User: The target is an antibiotic biosynthesis monooxygenase from Bacteroidota, possibly a single domain of it.

Target sequence: MKKLTIVAKLKAQKGKESETRKALEALIPITLKEEGCLEYRLHVNTDNEGEFMFYENWTSHDLWQKHMNNTHLQDFVAKMDQFVDGDIDLSTWFEG

Starting nanobody, numbered sequentially like the target: QVQLVESGGGLVQAGASLRLSCAASGSFDGITLAIMGWYRQAPGKQRELVAAINIDLGTTNYADSVKGRFTISRDRAKNMVYLQMNSLKPEDTAVYYCNFAFIRGGRLRSSWGQGTQVTVSS

The predicted pose of the binder on its target:
């Protein structure tokens, strides 16, 4: 199985930047304990405090998909329309 | 666009069973991750996850409060997801919503159904 890199980017709704950051930060400690999670780091855009990026590395695509199905991630996805502007931009990568 | 319609709700006595159905329709072309789930919301409470299933892998996840009593399943040919609810309790009373979370064109999106009421009397 190939190591999988995820780049996930999103924007908070205007006025919801702090709420969005808190929701994203809450995912970190639980996700780091998940099987296959090698790295899970939250970044903030240098020009826009309401734009966030997760840089993630997983031992396999299957374990990352399991993460996407876990309750803490699904709870976030269910609530994100209340504080995230639009969709999450999510790309997957292999090391070249 | 993906549209979801729930059915199967109703009024039942504690200890009874119900089966909820969620029919998904629309375009599914280009979807690379597809997770369907059931959520519920009781009056005055936040909406909470009940069960989720990865459509391709078949892996499932359940809230602790329903483990052993509820089973989520799918019929890929019919684009259906089911929630079998056994040993119902009054605290299971809620509006149950189907959710479809998916990745298409590098974007994670979700769609919600309109909900179906489940009421469990003591």
């Amino acid at each position: 199985m190939k190591k999988l890199t995820i780049v996930a980017k999103l924007k908070a709704q205007k006025g919801k930047e702090s709420e969005t950051r808190k929701a994203l930060e809450a995912l970190i400690p639980i996700t780091l304990k998940e099987e296959g999670c090698l790295e899970y780091r939250l970044h903030v855009n240098t020009d826009n405090e309401g734009e966030f990026m997760f840089y993630e590395n997983w031992t396999s695509h299957d374990l990352w998909q399991k993460h996407m199905n876990n309750t803490h991630l699904q709870d976030f996805v269910a609530k994100m329309d209340q504080f995230v502007d639009g969709d999450i931009d999510l790309s997957t990568w292999f090391e070249g | 666009q993906v549209q979801l319609v729930e059915s199967g709700g109703g009024l039942v006595q504690a200890g009874a069973s119900l089966r909820l159905s969620c029919a998904a329709s629309g375009s599914f072309d280009g979807i690379t991750l597809a997770i369907m789930g059931w959520y519920r919301q009781a009056p005055g409470k936040q909406r909470e996850l009940v069960a989720a299933i990865n459509i391709d892998l078949g892996t499932t996840n359940y809230a602790d409060s329903v483990k052993g009593r509820f089973t989520i399943s799918r019929d890929r040919a019919k684009n259906m997801v089911y929630l079998q609810m056994n040993s119902l309790k009054p605290e299971d009373t809620a509006v149950y919503y189907c959710n479809f979370a998916f990745i298409r064109g590098g974007r994670l999106r979700s769609s919600w159904g309109q909900g179906t009421q489940v009421t469990v009397s003591s």

All structures and effects on binding here are a model's predictions, plausible estimates rather than measurements.

What does T59A, in the nanobody's CDR2, do?

Reply: It is predicted to be neutral. Thr59 only grazes the target's Asn69, while Ala59 hydrogen-bonds to it through the backbone, and the binder's Asn61 settles against the target's Thr71. These additions bring no clear advantage, so the starting nanobody remains the best design so far.

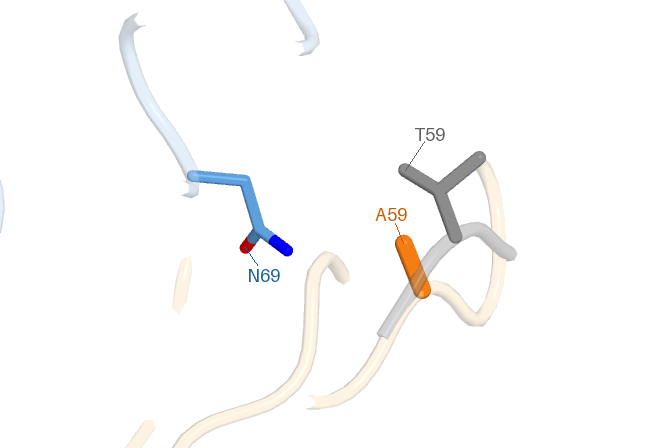
T59A beside the target's Asn69, with the old side chain in gray, the new one in orange and target residues in blue. Throughout, dashed lines are the polar contacts of just the one model drawn; the description keeps to bonds found in a majority of the models.

User: What about G105Y, in CDR3?

Reply: No real change is expected. Neither glycine nor tyrosine makes lasting contact with the target from here, so the aromatic ring adds bulk without finding a partner. Gly105 stays.

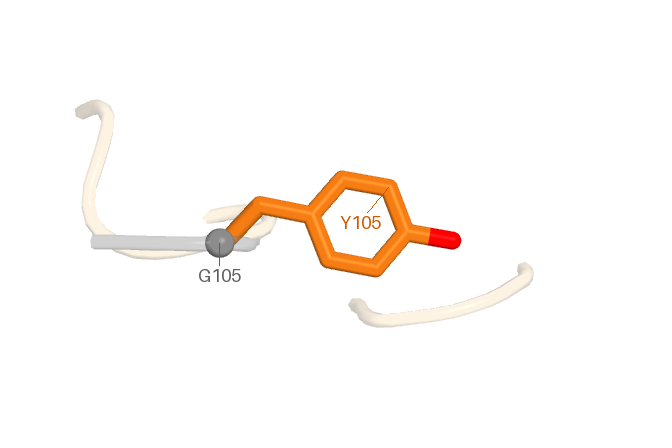
G105Y, with no target residue near enough to draw.

User: And L57I, in CDR2?

Reply: This substitution is predicted to be neutral. Leu57 rests against the target's Gln65, whereas isoleucine, which branches closer to the backbone, only brushes it. That contact seems to matter little, and Leu57 is retained.

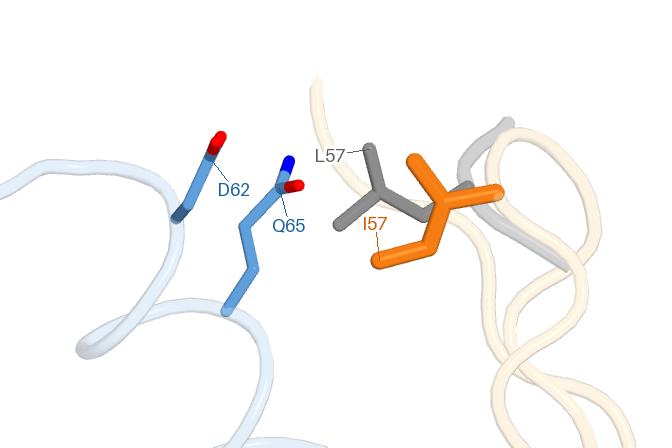
L57I with the target's Asp62 and Gln65.

User: How does I103T, in CDR3, fare?

Reply: It is expected neither to help nor to hurt. Ile103 lies against the target's Trp64 and Leu90, and the smaller, more polar threonine keeps only Leu90. Meanwhile the binder's Arg107 gains a salt bridge to the target's Asp89, which may offset the loss. The variant is not carried forward.

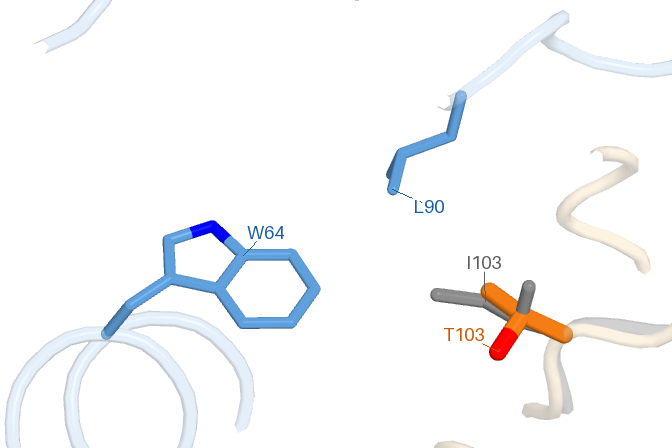
I103T with the target's Trp64 and Leu90.

User: What if Gly105 takes a positive charge, with G105R?

Reply: The predicted effect is neutral. Like glycine and tyrosine, arginine finds no consistent partner on the target. The position probably tolerates such different side chains because it lies outside the contact surface. Glycine remains.

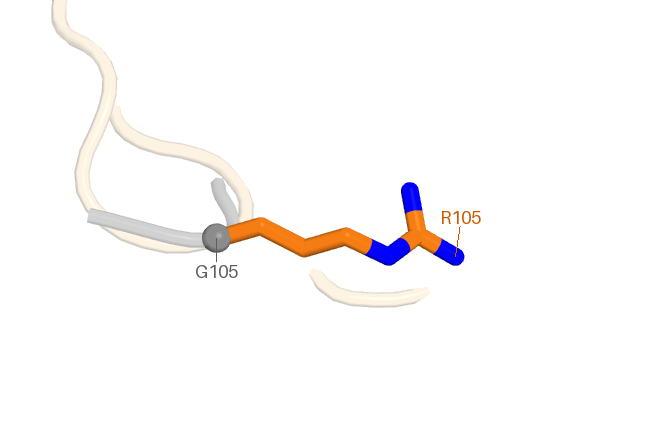
G105R, with no target residue close enough to be shown.

User: What happens with T60P, in CDR2?

Reply: Binding is predicted to stay about the same. Thr60 has only a glancing contact with the target's Asn69, and proline gives it up. Proline also restricts the backbone and removes an amide hydrogen, apparently at little cost here. Thr60 is kept.

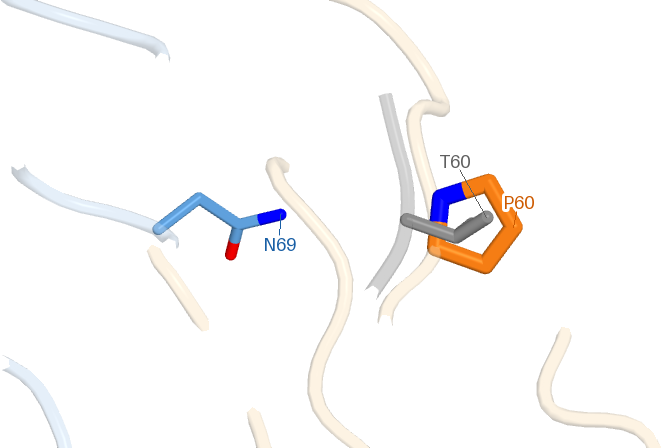
T60P near the target's Asn69.

User: Does R109K, in CDR3, change anything?

Reply: It is predicted to be neutral. Arg109 lies against the target's Asp87 and forms a salt bridge with it. Lysine keeps the positive charge and the contact but loses the bridge, which suggests that this ion pair is dispensable. Arg109 stays.

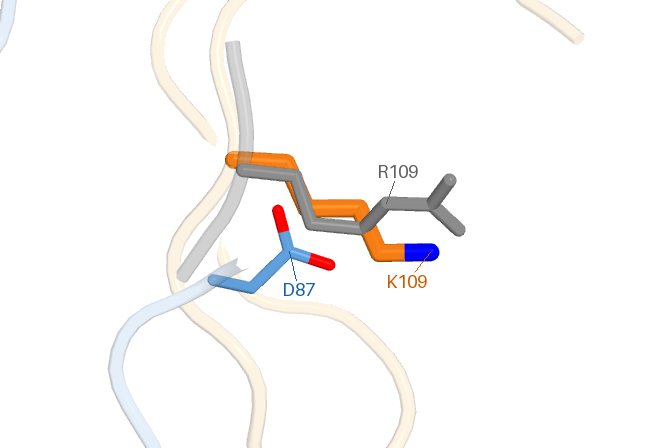
R109K with the target's Asp87.

User: And T60I?

Reply: This variant is expected to perform much like the starting design. Isoleucine skims the target's Asn69 just as threonine does, so replacing the hydroxyl with hydrocarbon adds no real packing. The best design so far is unchanged.

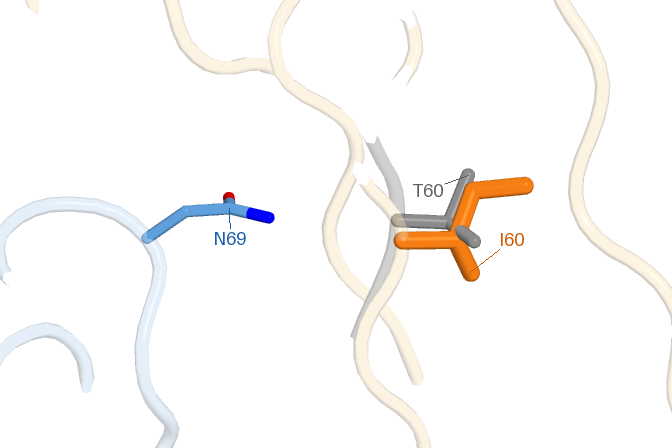
T60I near the target's Asn69.

User: What does L108S do in CDR3?

Reply: It is predicted to be strongly deleterious. Leu108 nestles against the target's Met68, in a helix, and Ile88, in a strand, while its backbone hydrogen-bonds to that of Ile88. With serine, the nanobody can no longer be placed reliably on the target, so there are no new contacts to describe. A small polar side chain probably leaves a hydrophobic anchoring site unfilled. Leu108 is retained.

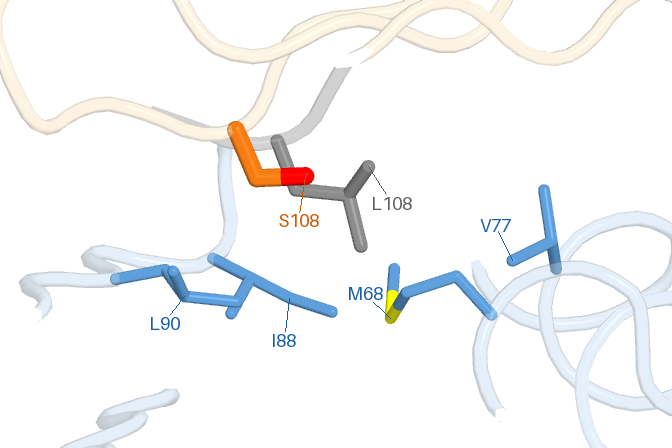
L108S with the target's Met68, Val77, Ile88 and Leu90.

User: What about L108F at the same position?

Reply: That is expected to help. Phenylalanine preserves leucine's contacts with the target's Met68 and Ile88, including the backbone hydrogen bond, and also reaches Val77, Met80 and Leu90. The larger ring appears to fill the hydrophobic pocket between helix and strand more completely. The binder's Leu49 also comes to rest on the target's Gln74. This variant becomes the best design so far.

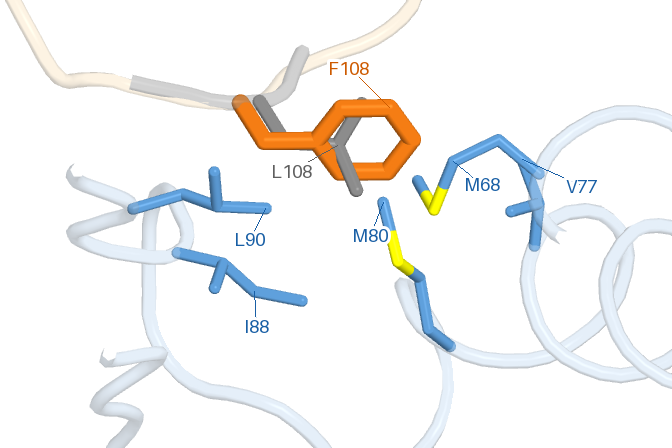
L108F among the target's Met68, Val77, Met80, Ile88 and Leu90.

User: With Phe108 in place, how does N54L, in CDR2, fare?

Reply: It is predicted to be beneficial. In the best design so far, Asn54 only brushes the target's Gln65 and Asn69, whereas leucine sits firmly against both. Those residues are polar, but their side chains have carbon portions that a leucine can cover, which may explain the gain.

Elsewhere, the binder's Leu57 meets the target's Asp62, and the binder's Gln46 and Asn61 hydrogen-bond to the target's Gln82 and Thr71, respectively. Leu54 is carried forward with Phe108.

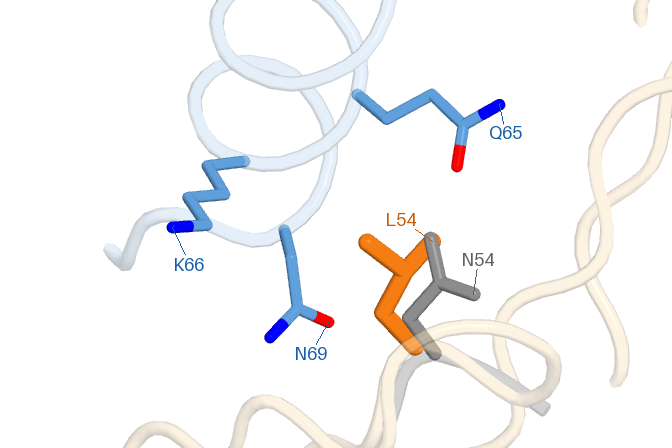
N54L with the target's Gln65, Lys66 and Asn69.

User: What does I103L do on that background?

Reply: This substitution is expected to help. Where isoleucine touches the target's Trp64 and Leu90, leucine keeps only Leu90, and the binder's Leu33, in CDR1, takes up the contact with Trp64. The hydrogen bond from the binder's Gln46 to the target's Gln82 disappears, as does the contact of the binder's Asn61 with the target's Asn70.

The contacts do not clearly explain the gain, since threonine also lets go of Trp64 without benefit. Leucine's shape may let the loops settle better. Leu103 joins Leu54 and Phe108 in the best design so far.

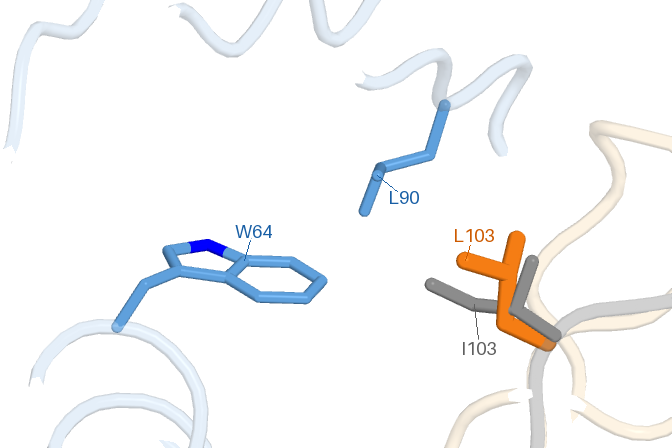
I103L with the target's Trp64 and Leu90.

User: And N61H, in CDR2?

Reply: It is expected to hurt badly. Asn61 hydrogen-bonds to the backbone of the target's Asn69 and to Thr71. Histidine loses those bonds, leaning instead on Asn69 and Asn70 and hydrogen-bonding to Asn70. The compact amide seems to match this turn between helices in a way the bulkier ring cannot, so Asn61 stays.

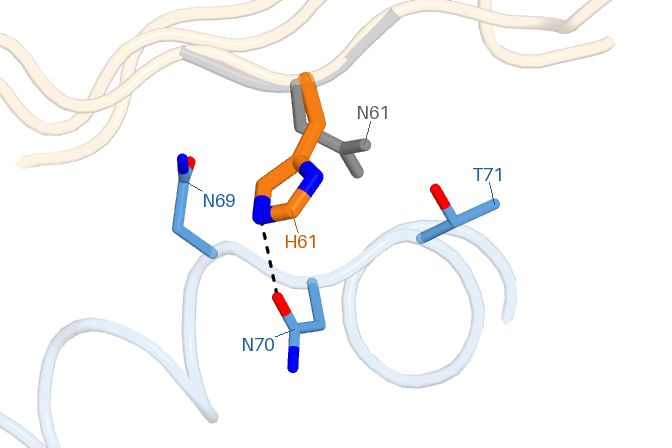
N61H with the target's Asn69, Asn70 and Thr71.

User: What about a negative charge in CDR1, with T32D?

Reply: The prediction is neutral. Threonine and aspartate each make only marginal contact with the target's Gln65, so the charge probably has little to attract or repel. The substitution is not adopted.

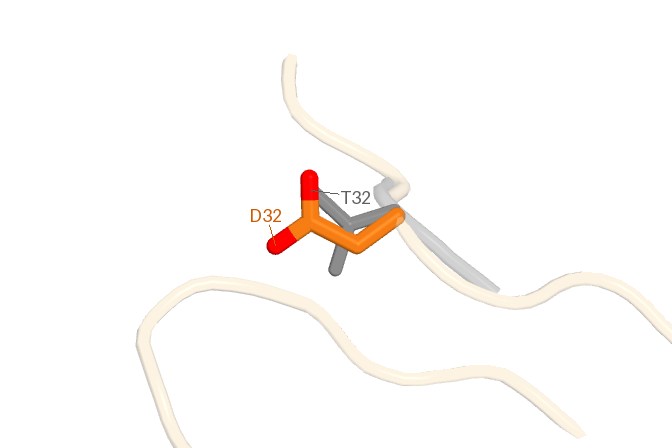
T32D, with no target residue near enough to draw.

User: And T32A?

Reply: It is expected to make little difference. Alanine drops threonine's faint contact with the target's Gln65, while over in CDR3 the binder's Arg107 gains a salt bridge to the target's Asp87. Position 32 looks peripheral, and threonine remains.

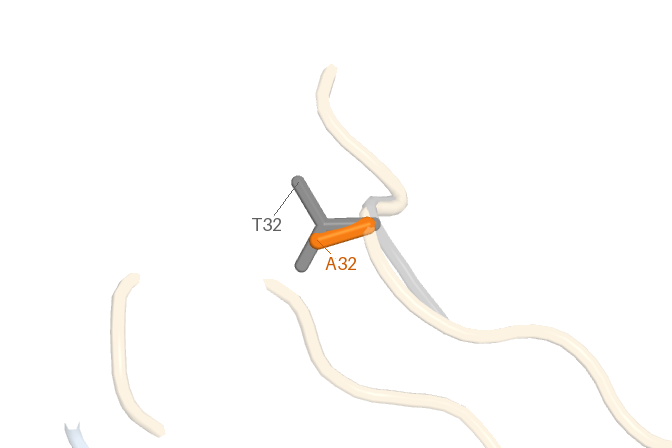
T32A, with no target residue within drawing range.

User: How does F108K compare with the best design so far?

Reply: A large deleterious effect is predicted. Lysine keeps the backbone hydrogen bond to the target's Ile88 and still touches Met68 and Leu90, but loses phenylalanine's packing against Val77, Met80 and Ile88. A slender, charged side chain is likely a poor match for this hydrophobic pocket.

The wider interface shifts too. The binder's Tyr39 loses its hydrogen bond to the target's Gln74 backbone, and the binder's Arg107 and Trp112 leave the target's Asp87 and Ala78, respectively. New contacts do not compensate: the binder's Gln46 meets the target's Lys79, and the binder's Arg47 bonds to the target's Ala78 backbone and forms a salt bridge with Asp81. Phe108 stays.

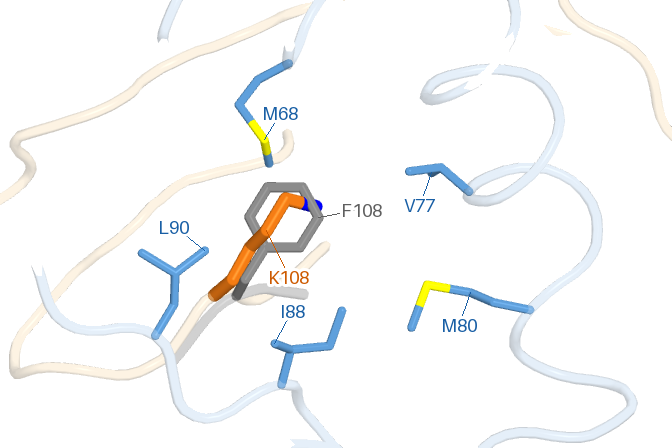
F108K among the target's Met68, Val77, Met80, Ile88 and Leu90.

User: What does R107S do next door?

Reply: It is predicted to be neutral. Arg107 lies along the target's Asp87 and forms a salt bridge with Asp89, while serine simply hydrogen-bonds to Asp87. A short polar group appears to serve this acidic patch about as well, perhaps because salt bridges open to water often contribute little. Arg107 is kept.

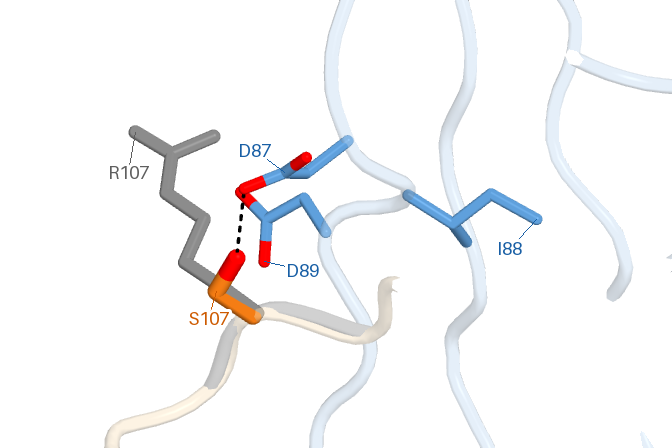
R107S with the target's Asp87, Ile88 and Asp89.

User: And L54I?

Reply: Neither help nor harm is expected. Isoleucine covers the target's Gln65 and Asn69 as leucine does, and the binder's Leu57 also touches Gln65. The site seems to accept either branching pattern in a hydrophobic side chain of this size. Leu54 remains.

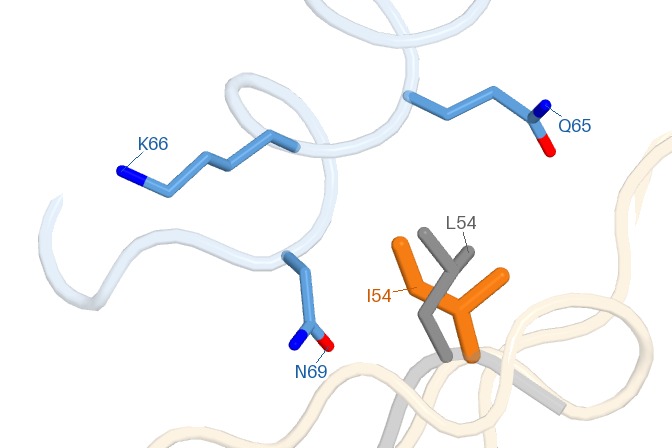
L54I with the target's Gln65, Lys66 and Asn69.

User: What about L54R?

Reply: It is expected to hurt considerably. Arginine keeps leucine's contacts with the target's Gln65 and Asn69 and adds a hydrogen bond to Gln65, but its neighbors are disturbed. The binder's Leu33 loses the target's Gln65, and the binder's Leu57 loses the target's Asp62. The binder's Thr59 trades its backbone hydrogen bond to the target's Asn69 for a side-chain one.

Arginine may be too long for the space, and its charge may be unwelcome near the target's Lys66. Leu54 is retained.

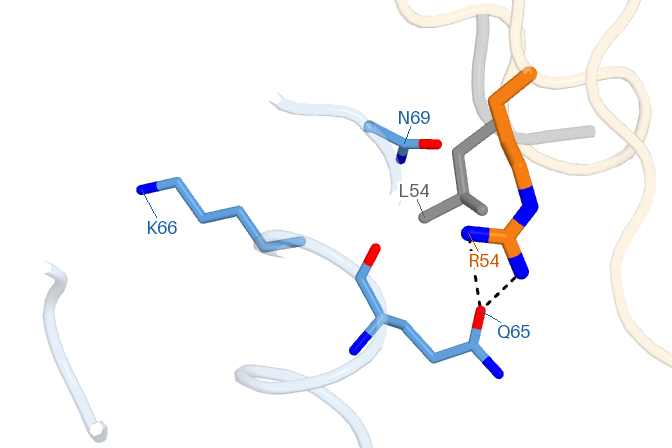
L54R with the target's Gln65, Lys66 and Asn69.

User: Which design is best overall?

Reply: The nanobody carrying N54L, I103L and L108F. Together they are expected to help greatly relative to the start, and the interface is modelled with confidence.

Final sequence: QVQLVESGGGLVQAGASLRLSCAASGSFDGITLAIMGWYRQAPGKQRELVAAILIDLGTTNYADSVKGRFTISRDRAKNMVYLQMNSLKPEDTAVYYCNFAFLRGGRFRSSWGQGTQVTVSS

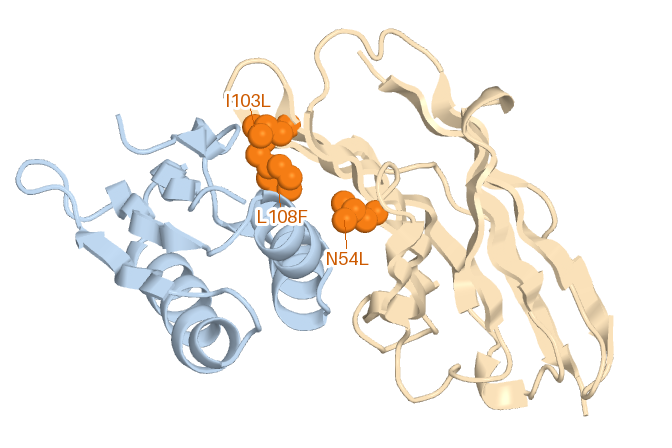
The final complex, with the target in pale blue, the nanobody in pale orange and the side chains that differ from the start as orange spheres.

User: What does this target want from a binder?

Reply: The predictions favor a large hydrophobic anchor at binder position 108, in the pocket formed by the target's Met68, Val77, Met80, Ile88 and Leu90. Phenylalanine does best among the residues tried. Beside that pocket, the backbones of the binder's Gly106 and Phe108 pair with the target's strand at Leu90 and Ile88, and leucine is preferred at binder position 103, against the target's Leu90.

Along the target's helices, they favor leucine or isoleucine at binder position 54, over Gln65 and Asn69, and asparagine at binder position 61, bonding to the Asn69 backbone and Thr71. The binder's Leu33, Ile35, Tyr39, Leu49 and Trp112 also cover this helical face, though no variant tests them.

Binder positions 32, 57, 59, 60 and 105 tolerate the substitutions tried, and the salt bridges from Arg107 and Arg109 each appear dispensable. The predictions argue against small polar or charged side chains at 108, arginine at 54 and histidine at 61, even where these bring new hydrogen bonds or salt bridges.